# Shaping a minibinder around a hydrolase's phenylalanine

A phenylalanine sits at the start of a short helix on our target, a HAD-IIIA family hydrolase from Segatella copri. Beside its ring lie a leucine, an asparagine and two arginines. A helical, 91-residue minibinder faces this mixed surface.

Target sequence: MQQIKNEFKNGYKFLILDRDGVVNITKPNGYISSFSEFVFTDGFKSNIKLLSECFDRIFITTNQAGIGKGIMTENELLTLHECMLSEIKKLGGSIDKVYYSKGIDDTDKTRKPNTGMAENIKRDFPDIDFSKTIVVGDSFADRLFANRINAKFILV

Starting binder: SEEEEAARQHAIYLGLMNELLAQLEYLLGQLEARGHPDADDFAEKVGMFRLFVEEFEANEGGTMEENREWLDDFQRRFERLKAELEEALAQ

Here is the predicted structure of the unmutated complex.
Amino acid sequence: MQQIKNEFKNGYKFLILDRDGVVNITKPNGYISSFSEFVFTDGFKSNIKLLSECFDRIFITTNQAGIGKGIMTENELLTLHECMLSEIKKLGGSIDKVYYSKGIDDTDKTRKPNTGMAENIKRDFPDIDFSKTIVVGDSFADRLFANRINAKFILV
Amino acid sequence: SEEEEAARQHAIYLGLMNELLAQLEYLLGQLEARGHPDADDFAEKVGMFRLFVEEFEANEGGTMEENREWLDDFQRRFERLKAELEEALAQ
Repeated sequence: MQQIKNEFKNGYKFLILDRDGVVNITKPNGYISSFSEFVFTDGFKSNIKLLSECFDRIFITTNQAGIGKGIMTENELLTLHECMLSEIKKLGGSIDKVYYSKGIDDTDKTRKPNTGMAENIKRDFPDIDFSKTIVVGDSFADRLFANRINAKFILV
Repeated sequence: SEEEEAARQHAIYLGLMNELLAQLEYLLGQLEARGHPDADDFAEKVGMFRLFVEEFEANEGGTMEENREWLDDFQRRFERLKAELEEALAQ
């Protein structure tokens, strides 16, 4: 999180955050399908207010193959994200939009490292400049996603 | 020049990544030959390392610092996956 704050001083204006491992603690060998299983990481919880004050826009992008595999429904994910966003607001944070992929493999253009979710961000928020964007993640998929859209990557 | 130095560094790091990837491929092949129940899951993980190396190879214009960040990320995850593969083979 301190590295992200430093990059704000270097003129970065936008954040794209992975959900699992960045916003919330991961569920080993499984998918988080309800808010009762959802626990914010200490780093996110402690910093989201300041990050929201510093950056012009913050997005969440997440690969959620559990939907494509039939392990959870899209409505369960949307309900989970509504609860997540409500709690983020209570923390003083602000998320412009949450994007997710239902894809189970790389043929789905929305599944990271494919850039479909970034294309959707650009469609919804035409002022986005990926050269001034930091992608924050904990996986190879996130690093490759950042590289493909020409954004800076920060590993957490 | 700095560009020439970064290009030499990039080539060295790519060689190391390919060497480490070959180790993962070898261990995966042993796991597959035994018919291990998790072989497909491991194949997916090794596949991500393969894709990482391909993208690093294509990314010739990186600074020395950027190339180092890619290598550090690769090495940390390599050690974890190698240990997981070795543990699975020990079962």

Nothing here has been made or tested, so all structures and binding effects are computed.

Initially, the binder's helices 2 and 3 meet around that phenylalanine, target F140. Residues numbered above 100 always belong to the target, and mutations always belong to the binder. Each candidate changes one residue in the working design, the best so far, and is compared with it.

## D73V

Can valine replace an interface aspartate? In helix 3, D73 touches target F140 and forms a salt bridge with R143.

Prediction: The mutation is predicted to impair binding severely. V73 contacts F140 and L155, but the salt bridge disappears, and binder M48 leaves A141. Hydrophobic contact probably cannot compensate for leaving R143 without its partner. D73 stays.

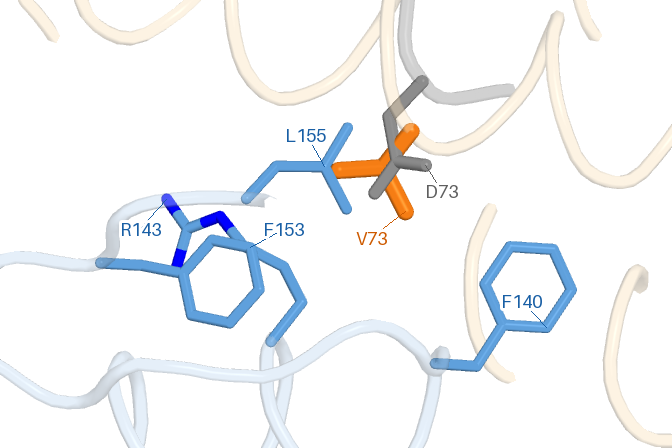
D73V near target F140, R143 and L155, with the old side chain gray, the new one orange and target residues blue. Throughout, dashed lines are the polar contacts of just the one model drawn; the text goes by what most predictions agree on, which may be fewer bonds.

## E55D

What happens when an acid gets shorter? E55, in helix 2, rests against target L144 and pairs with R148.

Prediction: Predicted affinity is essentially unchanged. D55 preserves both interactions, suggesting that either acid can reach the arginine. The working design keeps E55.

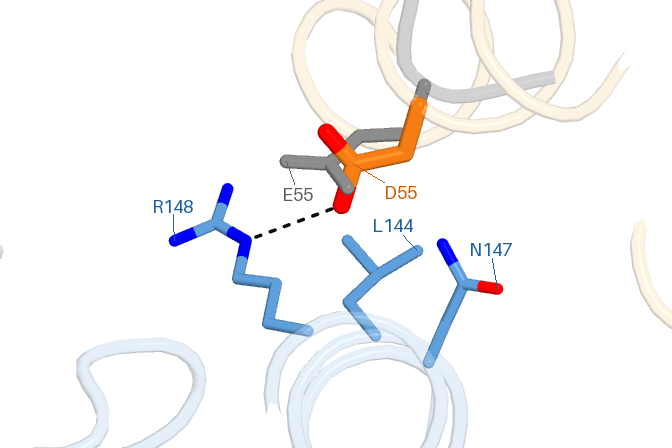
E55D beside target L144, N147 and R148.

## R77Y

How does tyrosine fare in place of arginine? R77, in helix 3, hydrogen-bonds to the target's D138 backbone and lies against S139 and F140.

Prediction: Predicted affinity is lower. Y77 touches D138, S139, F140 and L155 and bonds to the S139 backbone, while binder R80 takes over the D138 bond. However, binder W70 loses R143 and L144. A rigid, neutral ring may suit this loop less than a flexible, positive chain. R77 remains.

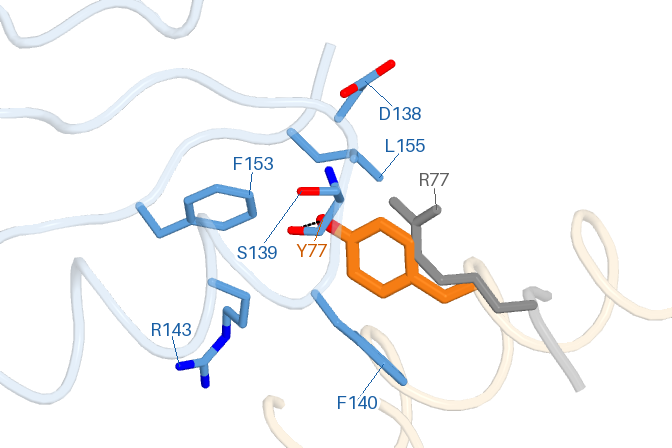
R77Y with target D138, S139, F140 and L155.

## F52V

What if a ring becomes a small branched side chain? Helix 2's F52 presses against target F140 and R143.

Prediction: This mutation is predicted to improve binding. V52 contacts F140 and L144, and binder D73 trades F140 for L155. Valine plausibly fits between the target's two hydrophobic side chains with less crowding. F52V joins the working design.

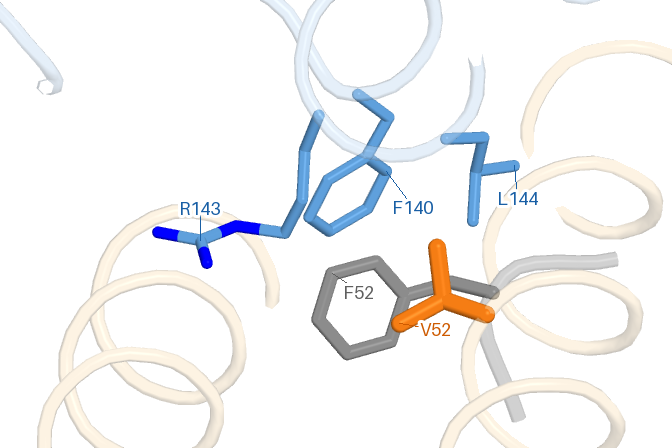
F52V among target F140, R143 and L144.

## E55Q

Can an amide stand in for the acid? E55 now touches target L144 and R148, with a hydrogen bond to N147 and a salt bridge to R148.

Prediction: Predicted affinity is much lower. Q55 retains L144 and the N147 bond but loses R148. Since glutamine is about the same size and aspartate was tolerated, the missing charge is the likely cause. E55 stays.

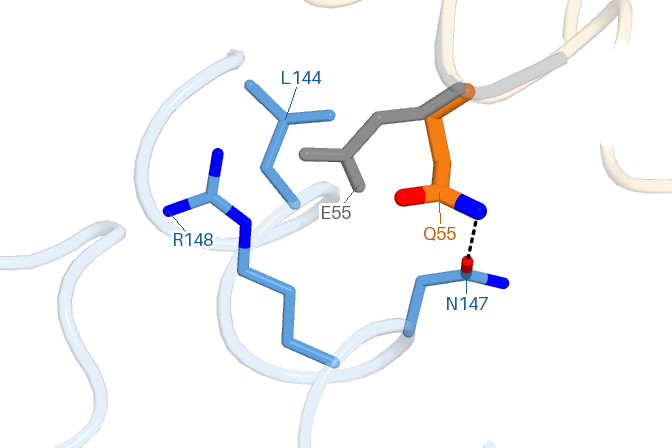
E55Q facing target L144, N147 and R148.

## R77V

Does a compact hydrophobe suit position 77? Arginine there reaches the target's D138 backbone, S139 and F140.

Prediction: Valine is predicted to impair binding. It touches F140 and L155 but cannot donate a side-chain hydrogen bond to D138. Binder W70 also loses L144, and D73 loses packing against R143. These losses seem to outweigh gains elsewhere, including a salt bridge from binder E69 to K152. R77 is retained.

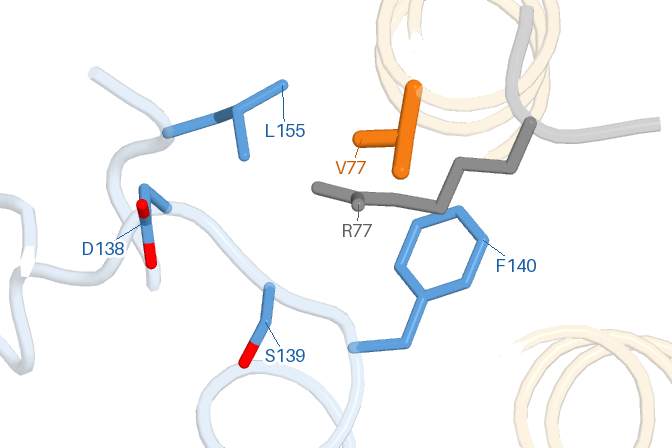
R77V near target D138, S139, F140 and L155.

## E84Q

What does neutralizing a glutamate farther along helix 3 do? E84 has no consistent contact with the target.

Prediction: Predicted affinity stays about level. Q84 makes no consistent contact either, and although binder L51 slips off L144, this charge appears to matter little. The mutation is not adopted.

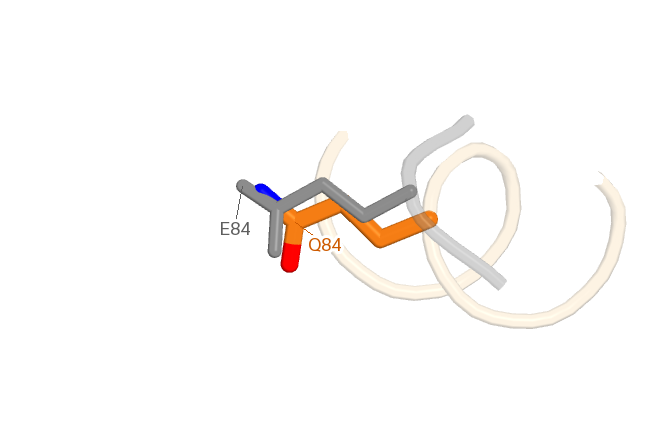
E84Q, with no target residue close enough to draw.

## V52A

How does position 52 respond to a further trim? V52 lies against target F140 and L144.

Prediction: Alanine is predicted to impair binding greatly, and the complex can no longer be placed reliably. A lone methyl group probably leaves a gap, suggesting that this spot prefers an intermediate size. Valine stays.

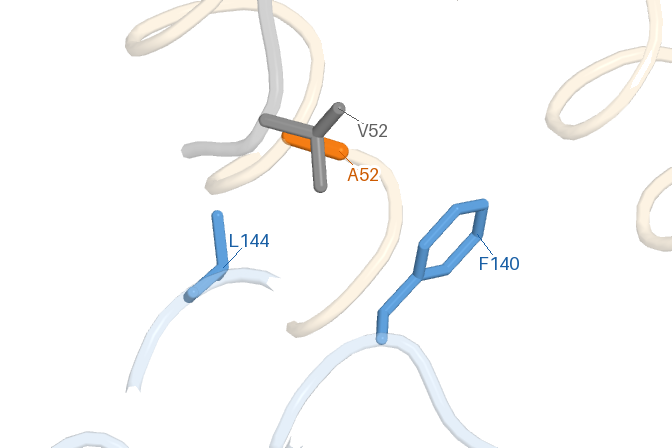
V52A beside target F140 and L144.

## F74N

Can a polar residue replace this helix 3 phenylalanine? F74 only grazes target F140.

Prediction: Predicted affinity is far lower, with no dependable binding arrangement. So faint a contact hardly explains the loss. F74 may instead support the binder's own hydrophobic core, which asparagine would fill poorly. F74 is kept.

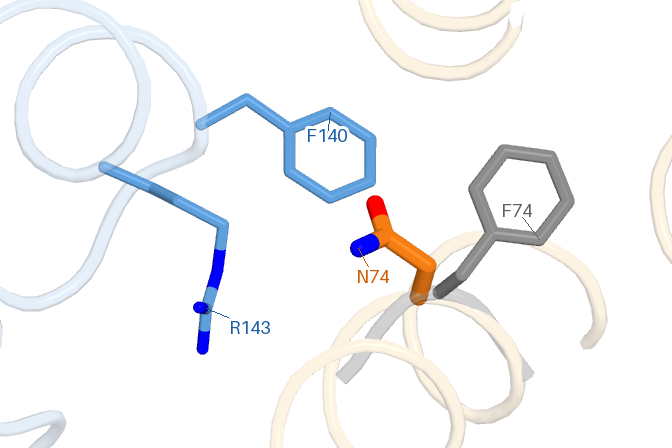
F74N overlaid on the earlier design's pose, with target F140 and R143.

## F49M

What about exchanging a ring for a flexible hydrophobe? F49, in helix 2, leans on target F140.

Prediction: The exchange is predicted to impair binding sharply. M49 still touches F140, and binder D73 regains contact with it, so the contacts alone do not explain the result. Phenylalanine's flat shape may fit the target ring more closely. F49 remains.

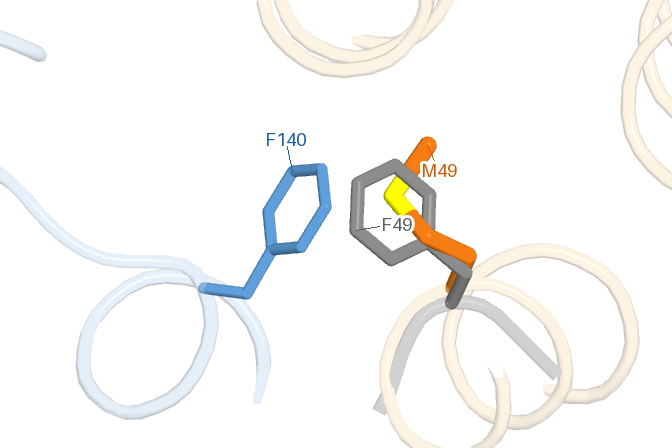
F49M next to target F140.

## G62S

What does serine do in the loop between helices 2 and 3? G62 has no lasting target contact.

Prediction: Predicted affinity is higher. S62 has no lasting contact either, but nearby binder N59 gains a hydrogen bond to N147. Serine allows fewer backbone conformations than glycine and may steady the loop in a useful shape. G62S is carried forward.

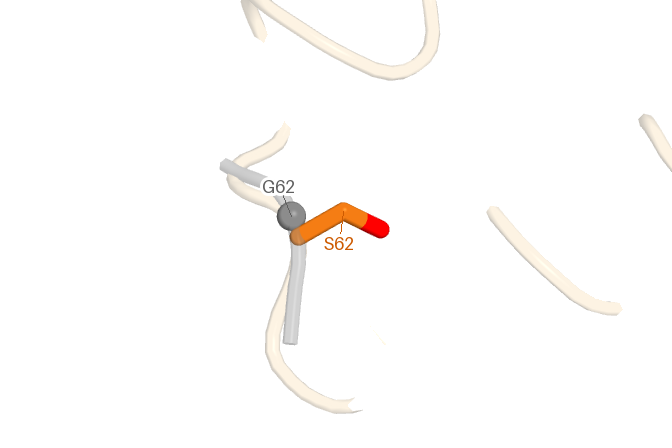
G62S, with no target residue within drawing range.

## R77K

How do the two long, positive side chains compare? R77 bonds to the target's D138 backbone and touches S139 and F140.

Prediction: Lysine is predicted to improve binding. K77 makes the same contacts, so they do not account for the gain. Its smaller tip may fit the loop more easily while preserving charge and reach. R77K enters the working design.

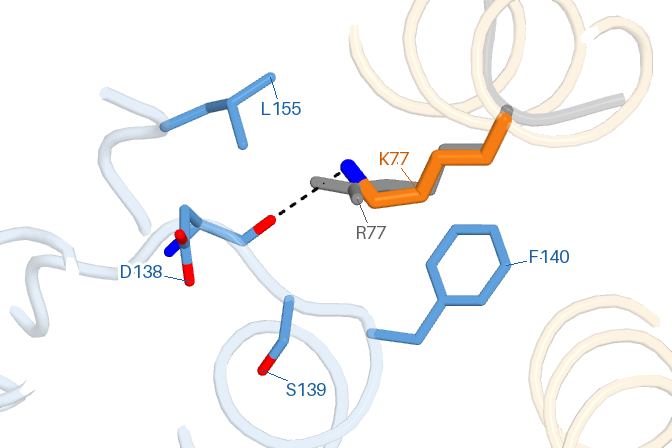
R77K alongside target D138, S139, F140 and L155.

## N59M

Can methionine take a polar loop position? Binder N59 hydrogen-bonds to target N147.

Prediction: Predicted affinity is substantially lower. M59 finds no stable contact, and the binder sits differently on the target. Methionine cannot reproduce the amide's hydrogen bond, which may help hold this edge in place. N59 stays.

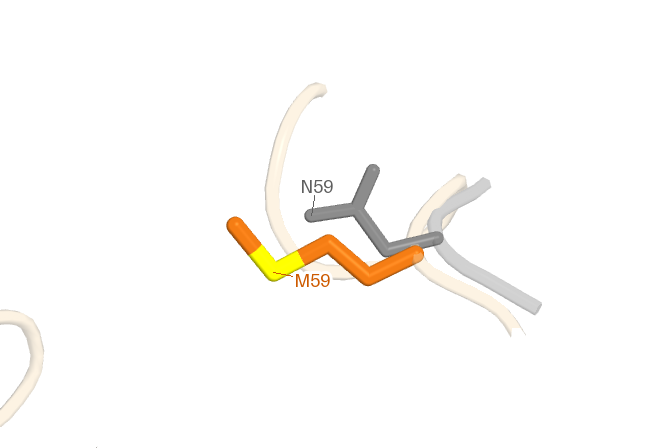
N59M with the old binder overlaid on the new pose and no target residue close enough to draw.

## E55Q with S62 and K77 in place

How does glutamine behave in the updated working design? E55 still touches target L144, bonds to N147 and pairs with R148.

Prediction: Again, it is predicted to impair binding severely. This time the binder shifts and Q55 has no persistent contact. Binder N59 loses its N147 bond, while W70 loses L144 and N147. The salt bridge may therefore help position the neighboring contacts. E55 is retained.

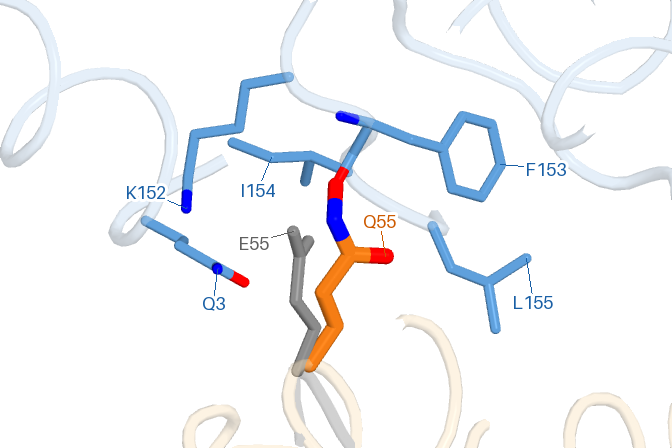
E55Q with the old binder overlaid on the new pose, showing target Q3, K152, F153, I154 and L155.

## F49Y

What difference does a hydroxyl make? F49 sets its plain ring against target F140.

Prediction: Predicted affinity is lower, though the penalty is smaller than with methionine. Y49 keeps the F140 contact, but binder M48 loses A141. The ring probably preserves some of the fit, while the hydroxyl may nudge its neighbors. Phenylalanine stays.

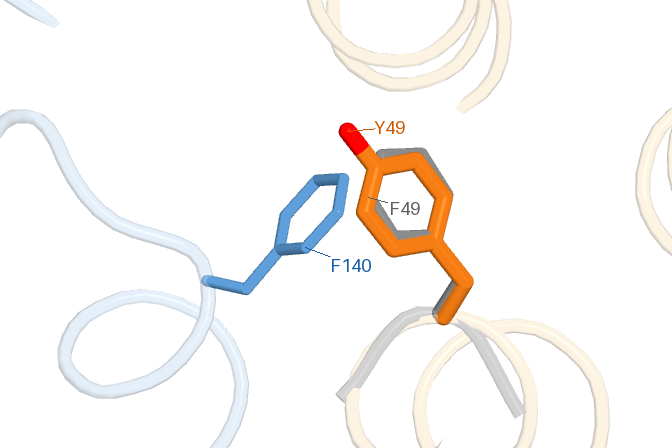
F49Y against target F140.

## E55P

Can proline occupy position 55? The glutamate in helix 2 engages target L144, N147 and R148.

Prediction: Proline is predicted to impair binding drastically, and no trustworthy pose emerges. It removes the negative charge and lacks the backbone NH that helices use for hydrogen bonding, so both the interface and the helix may suffer. E55 remains.

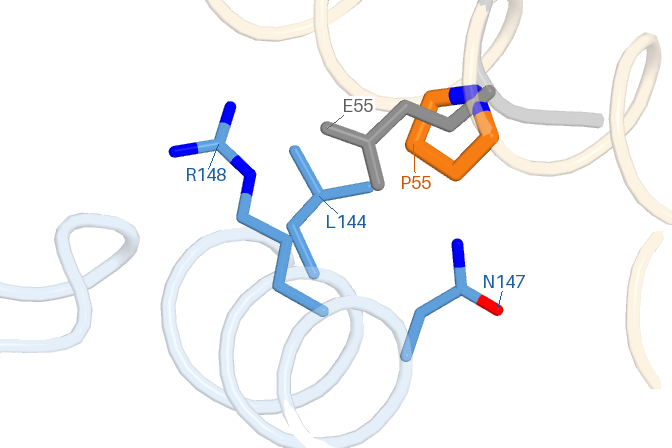
E55P overlaid on the earlier design's pose, with target L144, N147 and R148.

## K77N

Will a short amide serve in place of lysine? K77 touches target S139 and F140 and bonds to the D138 backbone.

Prediction: Predicted affinity is lower. N77 holds on to F140 alone. Asparagine can donate hydrogen bonds, but it is neutral and probably too short to reach D138. K77 is kept.

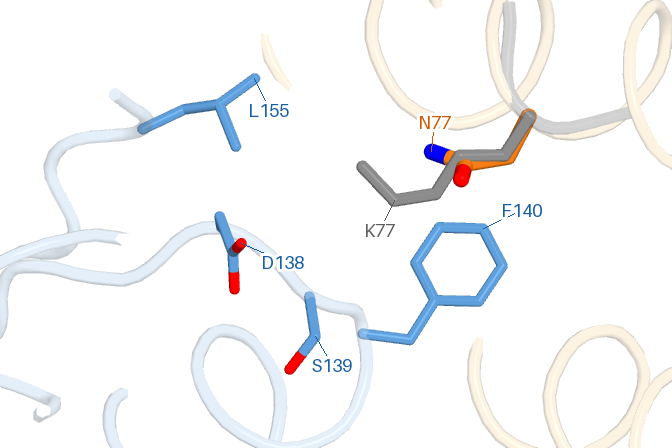
K77N near target D138, S139, F140 and L155.

## What this target wants

The best design combines F52V, G62S and R77K. Its predicted affinity is much higher than the starting binder's, and its interface is modelled with confidence.

Final binder: SEEEEAARQHAIYLGLMNELLAQLEYLLGQLEARGHPDADDFAEKVGMFRLVVEEFEANEGSTMEENREWLDDFQRKFERLKAELEEALAQ

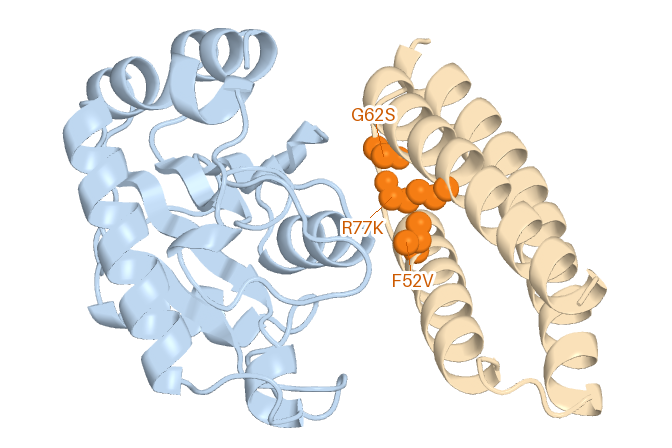
The final complex, with the target pale blue, the binder pale orange and side chains that differ from the start as orange spheres.

The predictions favor a closely fitted hydrophobic center around target F140 and L144. Binder position 49 does best with phenylalanine, and 52 with valine, between the extremes of phenylalanine and alanine. M48 covers P113, F140 and A141, L51 meets L144, and W70 spans R143, L144 and N147, although none of these three binder residues was varied.

Around that center, the predictions favor matched polar partners: aspartate at 73 for R143, either acid at 55 for R148, and asparagine at 59 for N147. Position 77 prefers a long, positive side chain that reaches the D138 backbone, with lysine ahead of arginine. F74 and S62 appear to help indirectly, perhaps by supporting the binder's shape.

The changes to avoid, on these predictions, are neutralizing 55 or 73, putting proline in helix 2 at 55, stripping the amide from 59, replacing the rings at 49 or 74, and placing a neutral residue at 77. Added hydrophobic contact, as with target L155, is not predicted to make up for those lost charges.